Client: What is the target, and where is its site?

Consultant: It is a heterokaryon incompatibility domain-containing protein from Sordariomycetes fungi, possibly just one domain of it. The site spans helices, strands and adjoining loops.

Client: The target sequence is MRLLNIESGTLEEFADETLVSYAILSHRWEDDEVLFQDIAQPTAHLKKGWQKVENFCRVAQKEGFRYVWIDTCCIDKSSSAELSEAINSMYRWYQNADTCFAYLNDCSYEAVR

My starting minibinder is QIDLIRAYSELFRAIPIFREDIDDDDDDDEDAVEKFKPEFKRVFGKFFDDDDEFEAAFEFVRRNAGSFRIRILEPQ

The two are predicted to dock like this:
């Protein structure tokens, strides 16, 4: 499992997700998301999806998390092997996460009720 | 392949709304779950191409609502 280190802004590999505490973001994929290849680039902050990633990281850090998982950032979409792993593992990764945060920027919570 | 990952993210976004409305005192009341379906369709129905995809997504949320620690991301 690949996780984003909030403090360093780098991606780190973990063979056993049960040994690490992390939060997961659930979000709608929109145009110009921060992707796996963007994380190491100095231009990542120019992506439209950057504010969402930054806001999530800030909330998670305030709650004591060092690591987060975001599908658009943590999965190399150019790798068929990583896509297959993610499809087969996401249920387990969500179940093991200490917290999943659902980003509902596109609907009003009050309107649902 | 990638469409499935996106679908997972959409389904997990729906769970906390679903859970807050039905997790009052009765986690095994399937009739209460079915009564929430119109609200689920109103919020998330536009993300699915047809009724069969919507029905499968609703069924996933219904079956898995109690299995995950999911909450709404508070704005900063």

Consultant: Every structure and binding effect here is computed, not measured.

Client: What does the binder's p.Gln1Tyr with p.Ser67Gly do?

Consultant: Gln1 rests against target Leu83 and Ile87 and hydrogen-bonds to Ser84; Ser67 has no stable contact. Predicted affinity decreases, so the starting design remains the template. No reliable pose emerges to implicate either mutation.

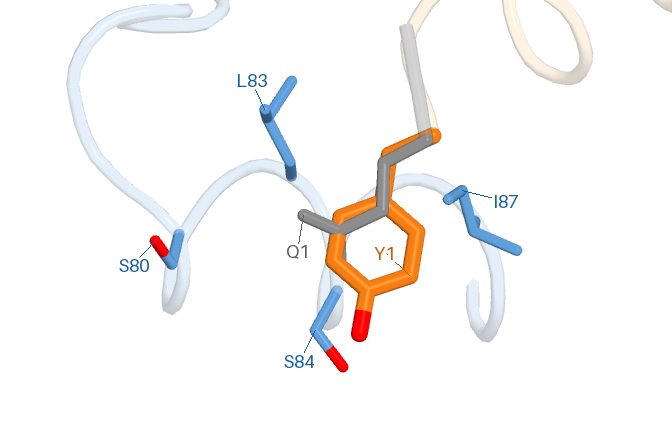
The p.Gln1Tyr mutation near target Leu83, Ser84 and Ile87, with the old side chain gray, the new orange and target residues blue. Dashes in these pictures mark polar contacts in a single prediction; only those that persist from model to model count as bonds in the text.

Client: And p.Tyr8Leu with p.Glu10Leu?

Consultant: Tyr8 lies against target Met90, and Glu10 forms a salt bridge with target Arg28. This candidate scores below the template. Its pose is uncertain, but leucine cannot pair with a charge, which may matter.

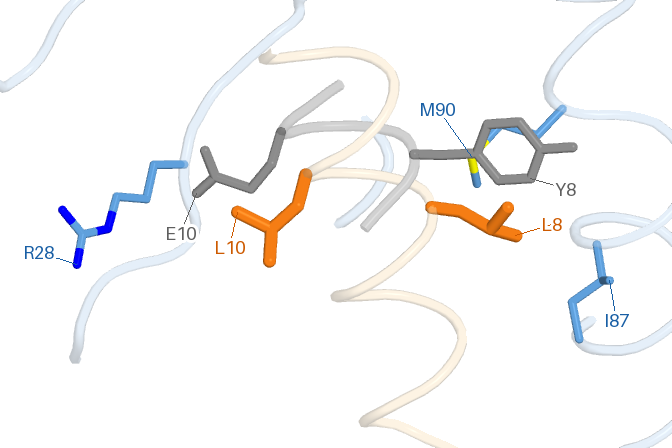
The p.Tyr8Leu and p.Glu10Leu mutations beside target Arg28, Ile87 and Met90.

Client: What about p.Asp21Ser with p.Glu74Arg?

Consultant: Neither original residue touches the target consistently. Predicted binding is stronger, and this becomes the template. Ser21 stays uninvolved, while Arg74 sits near the like-charged target Arg113, hardly an explanation. Binder Leu73 gains a backbone hydrogen bond with target Leu104, possibly securing the strand pairing.

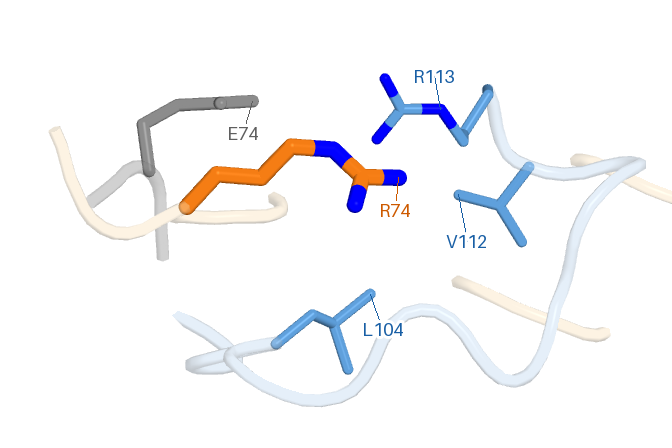
The p.Glu74Arg mutation near target Leu104, Val112 and Arg113, with the old binder overlaid on the new pose.

Client: How does p.Arg13Leu fare?

Consultant: Arg13 contacts target Ser26, His27 and Arg28, hydrogen-bonds to the Tyr103 backbone and pairs with Asp106. The candidate is predicted to bind worse. Leucine adds contact with target Ala102 and Tyr109 but surrenders those polar bonds, which this template may need.

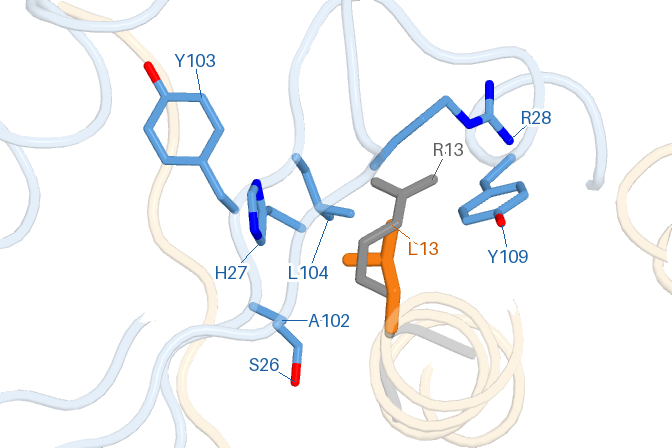
The p.Arg13Leu mutation among target Ser26, His27, Arg28, Ala102 and Tyr109.

Client: Suppose I combine p.Val61Arg and p.Arg71Lys?

Consultant: Val61 has no regular target partner. Arg71 makes a salt bridge with target Glu63 and backbone bonds with Cys100 and Ala102. Predicted affinity decreases sharply, leaving no trustworthy pose. A charge replacing valine might disturb the binder's third helix.

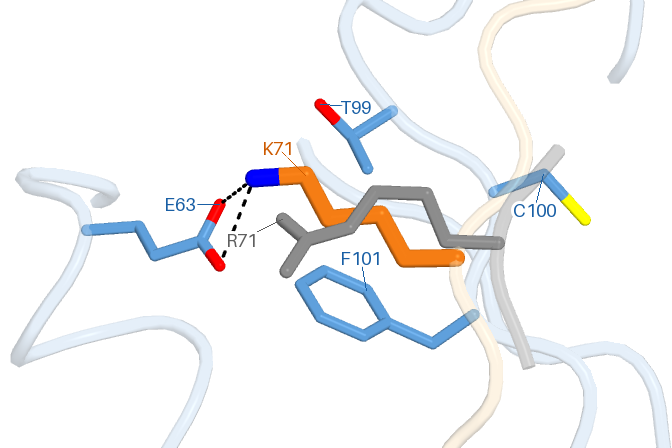
The p.Arg71Lys mutation beside target Glu63, Thr99, Cys100 and Phe101.

Client: And p.Ser9Pro with p.Glu39Asn?

Consultant: Ser9 hydrogen-bonds to target Ser26 and His27; Glu39 leans on target Tyr109. The predicted effect is neutral, so the template stays. Pro9 loses the His27 bond but packs against Ser26 and Met90, while Asn39 bonds to the target's Val112 backbone, perhaps an even trade.

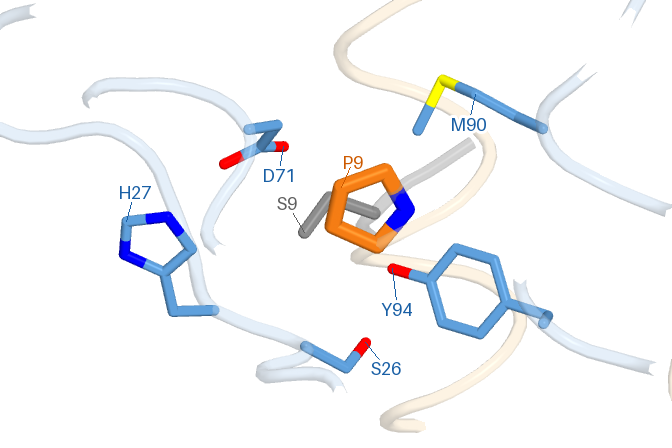
The p.Ser9Pro mutation near target Ser26, His27 and Met90.

Client: What happens with p.Arg6Lys and p.Glu39Ser?

Consultant: Arg6 lies on target Trp29 and bonds to its backbone, and Glu39 meets Tyr109. The candidate scores level with the template. Lys6 keeps only the packing and Ser39 shifts to target Val112, suggesting that Arg6's hydrogen bond is dispensable.

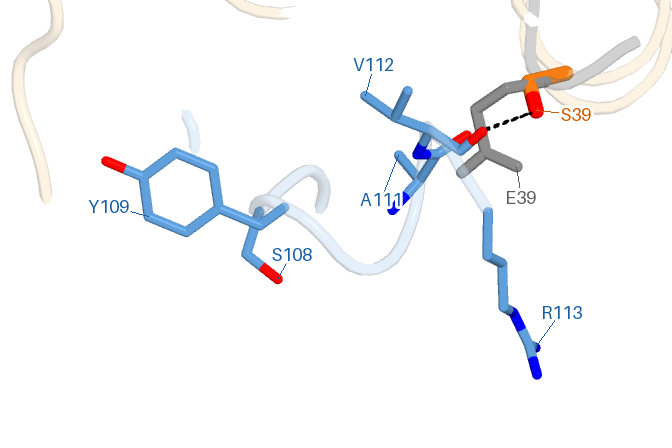
The p.Glu39Ser mutation near target Tyr109, Ala111 and Val112.

Client: And p.Arg69Lys alone?

Consultant: Arg69 pairs backbone to backbone with target Cys100. Predicted affinity is essentially unchanged. Lysine preserves that bond, which plausibly needs no particular side chain.

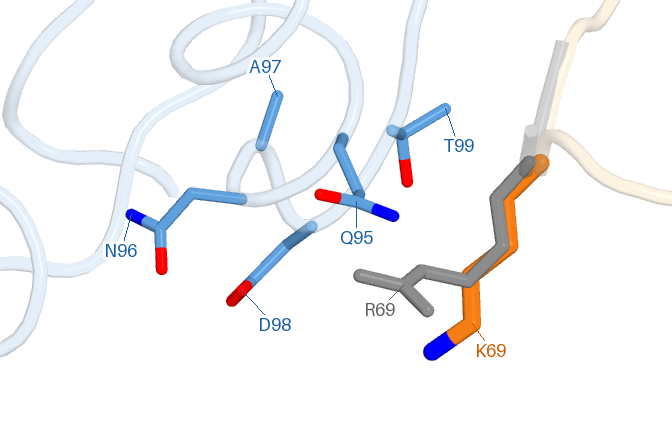
The p.Arg69Lys mutation beside target Gln95, Asp98 and Thr99.

Client: How about p.Glu20Gln with p.Arg42Lys?

Consultant: Glu20 has no lasting contact, and Arg42 only grazes target Ser108. Predicted binding holds steady. Gln20 packs against and hydrogen-bonds to target Tyr109, while Lys42 stays clear; these peripheral changes apparently add little overall.

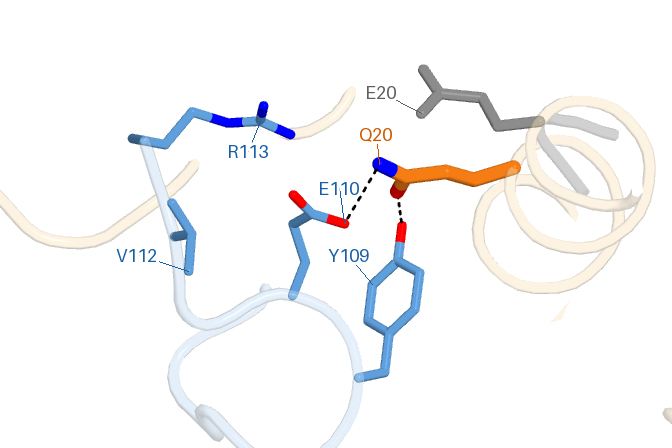
The p.Glu20Gln mutation near target Tyr109 and Val112.

Client: What if p.Arg6Lys accompanies p.Arg71Lys?

Consultant: The arginines engage target Trp29 and Glu63, respectively. This scores about the same as the template. Lys6 still touches Trp29, and Lys71 retains the salt bridge and backbone bonds. Either positive side chain seems adequate at 71, casting suspicion on p.Val61Arg for the earlier drop.

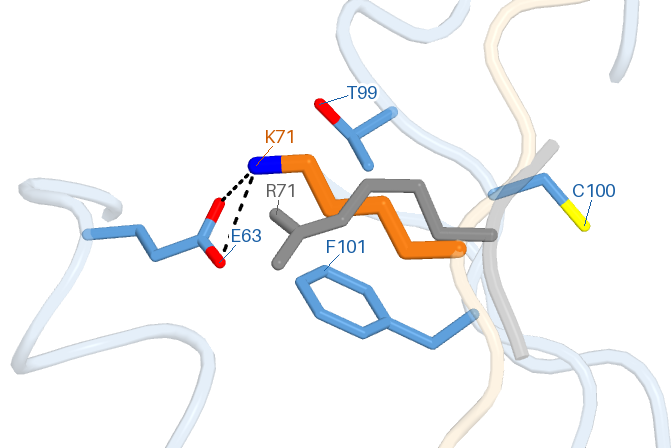
The p.Arg71Lys mutation with target Glu63, Thr99, Cys100 and Phe101.

Client: And p.Ile5Val with p.Arg69Ile?

Consultant: Ile5 nestles among target Trp29, Asp71, Ile75, Leu83, Ala86, Ile87 and Met90; Arg69 bonds to Cys100. Predicted affinity hardly moves. The shorter valine loses Ile75, Leu83 and Ala86, while Ile69 keeps the backbone bond. This largely hydrophobic pocket apparently tolerates incomplete filling.

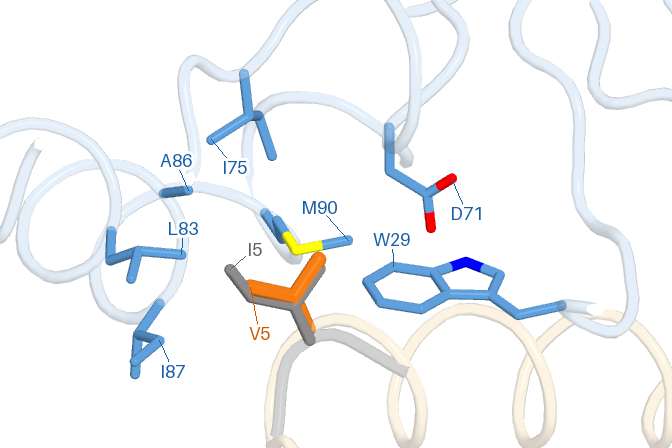
The p.Ile5Val mutation amid target Trp29, Ile75, Leu83, Ile87 and Met90.

Client: What about p.Arg6Glu with p.Phe48Leu?

Consultant: Arg6 packs against and bonds to target Trp29, while Phe48 makes no steady contact. Predicted affinity increases, and both mutations enter the template. Glu6 keeps just the packing, and Leu48 remains off the interface. Negative charge might suit the nearby target Arg28 and Lys77, but the contacts neither show that nor separate the mutations.

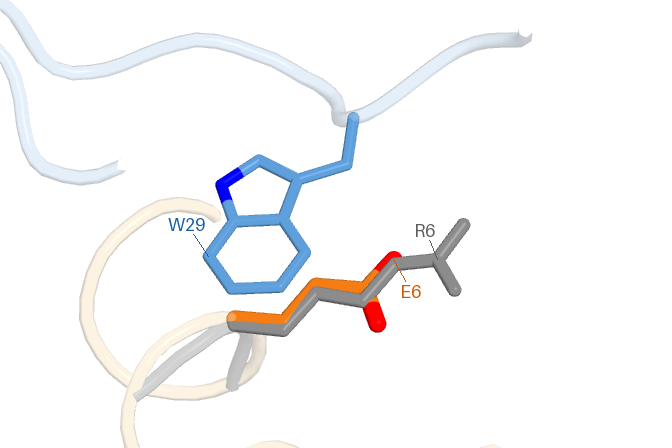
The p.Arg6Glu mutation against target Trp29.

Client: And p.Leu4Tyr?

Consultant: Leu4 touches target Ile87. The candidate is predicted to bind better and becomes the template. Tyrosine also rests on Ile87, while binder Asp3 gains contact with target Trp29 and a salt bridge with Lys77. Binder Gln1 and Ile2 lose packing, so the larger ring may reseat the N-terminus.

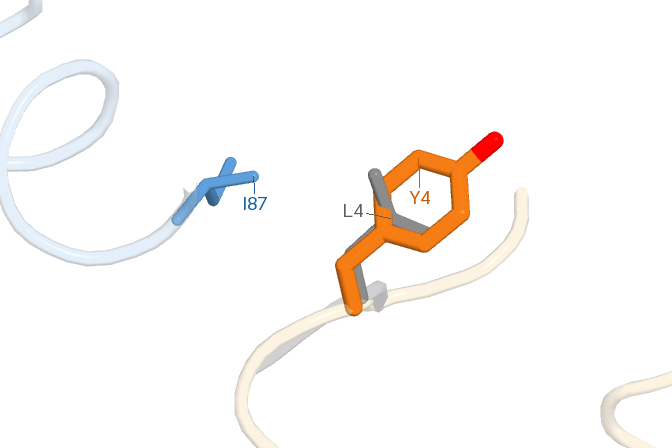
The p.Leu4Tyr mutation beside target Ile87.

Client: What do p.Arg74Val and p.Pro75Val do?

Consultant: Arg74 now lies against target Leu104, and Pro75 against Tyr103, Leu104 and Asn105. Predicted binding is much weaker. Val74 loses contact, and Val75 keeps only Tyr103. Arginine's reach, proline's rigidity or both may hold this tail in place.

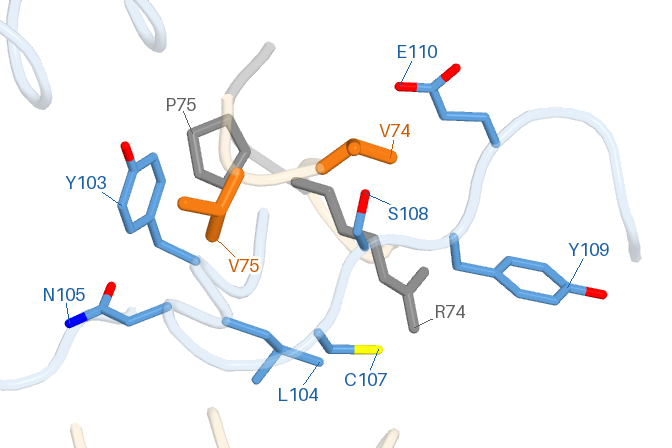
The p.Arg74Val and p.Pro75Val mutations near target Tyr103, Leu104 and Asn105.

Client: And p.Glu6Asp with p.Arg69Thr?

Consultant: Glu6 touches target Trp29. Besides bonding to Cys100, Arg69 here contacts target Gln95, Asp98 and the Ala97 backbone. The predicted effect is strongly negative. Asp6 still meets Trp29, but Thr69 retains only the Cys100 bond. Isoleucine managed with just that earlier, so either this template is more demanding or aspartate, a poorer helix former, contributes.

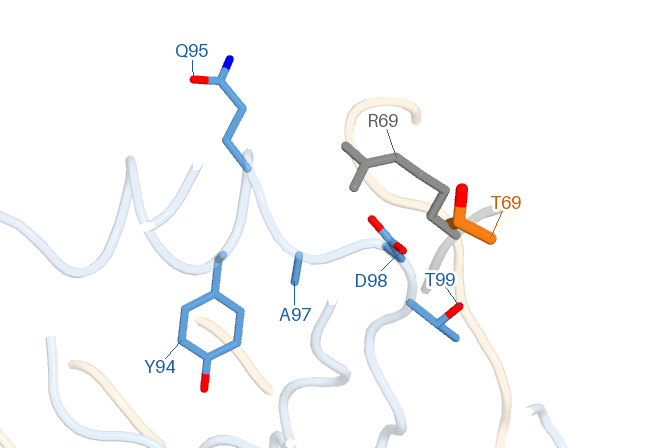
The p.Arg69Thr mutation near target Gln95, Ala97 and Asp98.

Client: What about p.Arg13Leu and p.Arg69Lys together?

Consultant: Arg13 bonds to target Ser26, Tyr103 and Asp106, and Arg69 to Ala97 and Cys100. The pair scores above the template and is carried forward. Leu13 packs against target Ser26, His27, Arg28 and Ala102; Lys69 keeps Asp98 and Cys100. Binder Ser9 gains hydrogen bonds to target Trp29 and Asp71, perhaps compensating for arginine's lost bonds. Separately, on an earlier template, these mutations were predicted to be unfavorable and neutral, so context seems to matter.

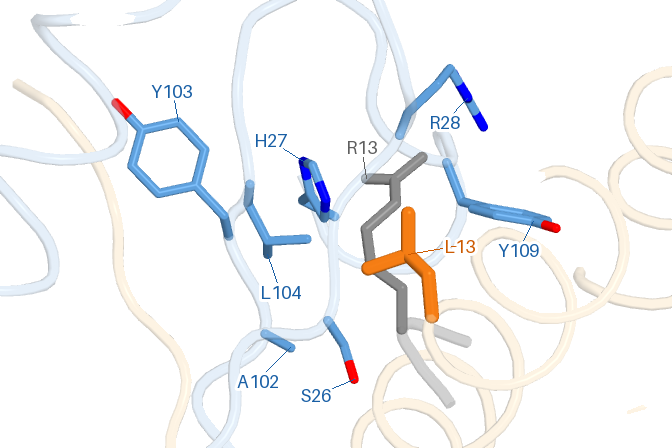
The p.Arg13Leu mutation with target Ser26, His27, Arg28 and Ala102.

Client: And p.Tyr4Trp with p.Tyr8Leu?

Consultant: The tyrosines cover target Ile87 and Met90, respectively. Predicted binding is comparable, and the template stands. Trp4 keeps Ile87 and Leu8 touches both, so hydrophobic cover seems sufficient. That hints at p.Glu10Leu behind the earlier decrease, although the templates differ.

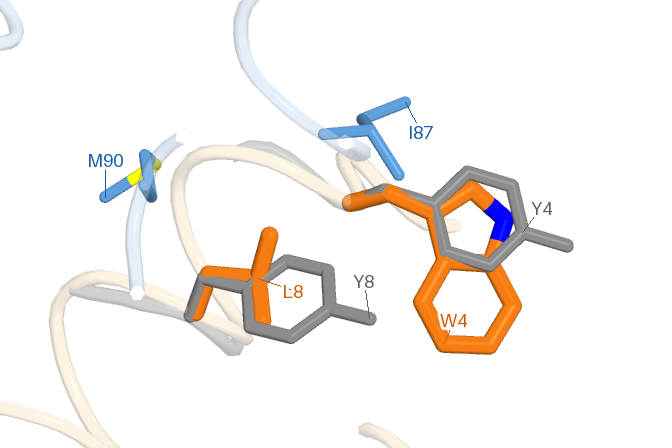
The p.Tyr4Trp and p.Tyr8Leu mutations beside target Ile87 and Met90.

Client: How do p.Glu20Tyr and p.Phe68Trp fare?

Consultant: Glu20 brushes target Val112, and Phe68 sits against Tyr91, Tyr94 and Gln95. Predicted affinity increases, making this the template. Tyr20 packs against Val112, while Trp68 keeps both tyrosines and exchanges Gln95 for Cys100. Either larger side chain could bury more nonpolar surface.

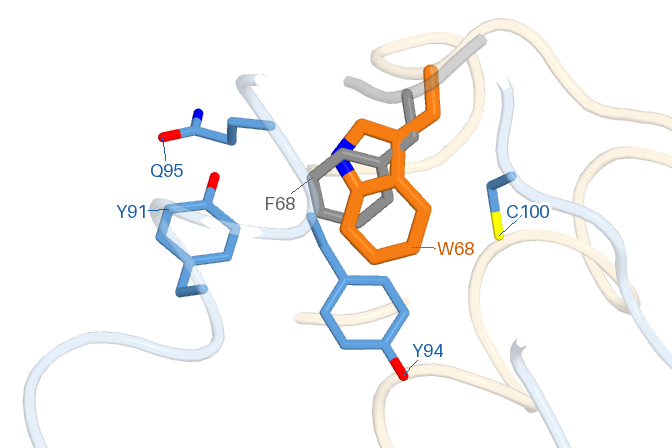
The p.Phe68Trp mutation among target Tyr91, Tyr94, Gln95 and Cys100.

Client: Which design is best overall?

Consultant: That one, predicted to bind far better than the start, with a confident modelled interface. It carries p.Leu4Tyr, p.Arg6Glu, p.Arg13Leu, p.Glu20Tyr, p.Asp21Ser, p.Phe48Leu, p.Phe68Trp, p.Arg69Lys and p.Glu74Arg.

Its sequence is QIDYIEAYSELFLAIPIFRYSIDDDDDDDEDAVEKFKPEFKRVFGKFLDDDDEFEAAFEFVRRNAGSWKIRILRPQ

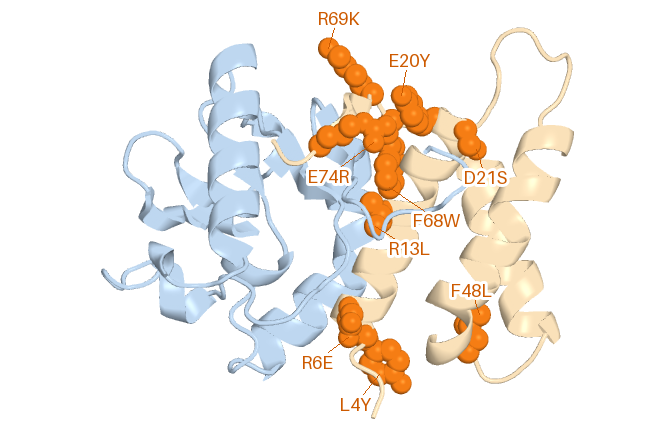
The final complex, with the target pale blue, the binder pale orange and side chains differing from the start as orange spheres.

Client: So what does this target want?

Consultant: The predictions favor a helix and a strand working together. On the binder's helix, they favor an aromatic at 4 over target Ile87, a branched hydrophobe in the pocket at 5, and nonpolar cover of target Met90 from 8 and 12. Binder Asp3 and Glu10 complement target Lys77 and Arg28, while Glu6 and Ser9 meet Trp29. Leucine suits 13 only in some contexts.

The strand segment pairs its backbone with target Cys100, Ala102 and Leu104. It favors a positive side chain at 71 for target Glu63 and a hydrophobe at 73 for Phe56, Val59 and Tyr103. Large aromatics at binder positions 20 and 68 appear to suit target Val112 and the Tyr91–Tyr94 patch.

The predictions argue against replacing binder Arg74 and Pro75 with valines or shortening 6 and 69 together. More tentatively, they discourage a charge at 61 and removing the acid at 10.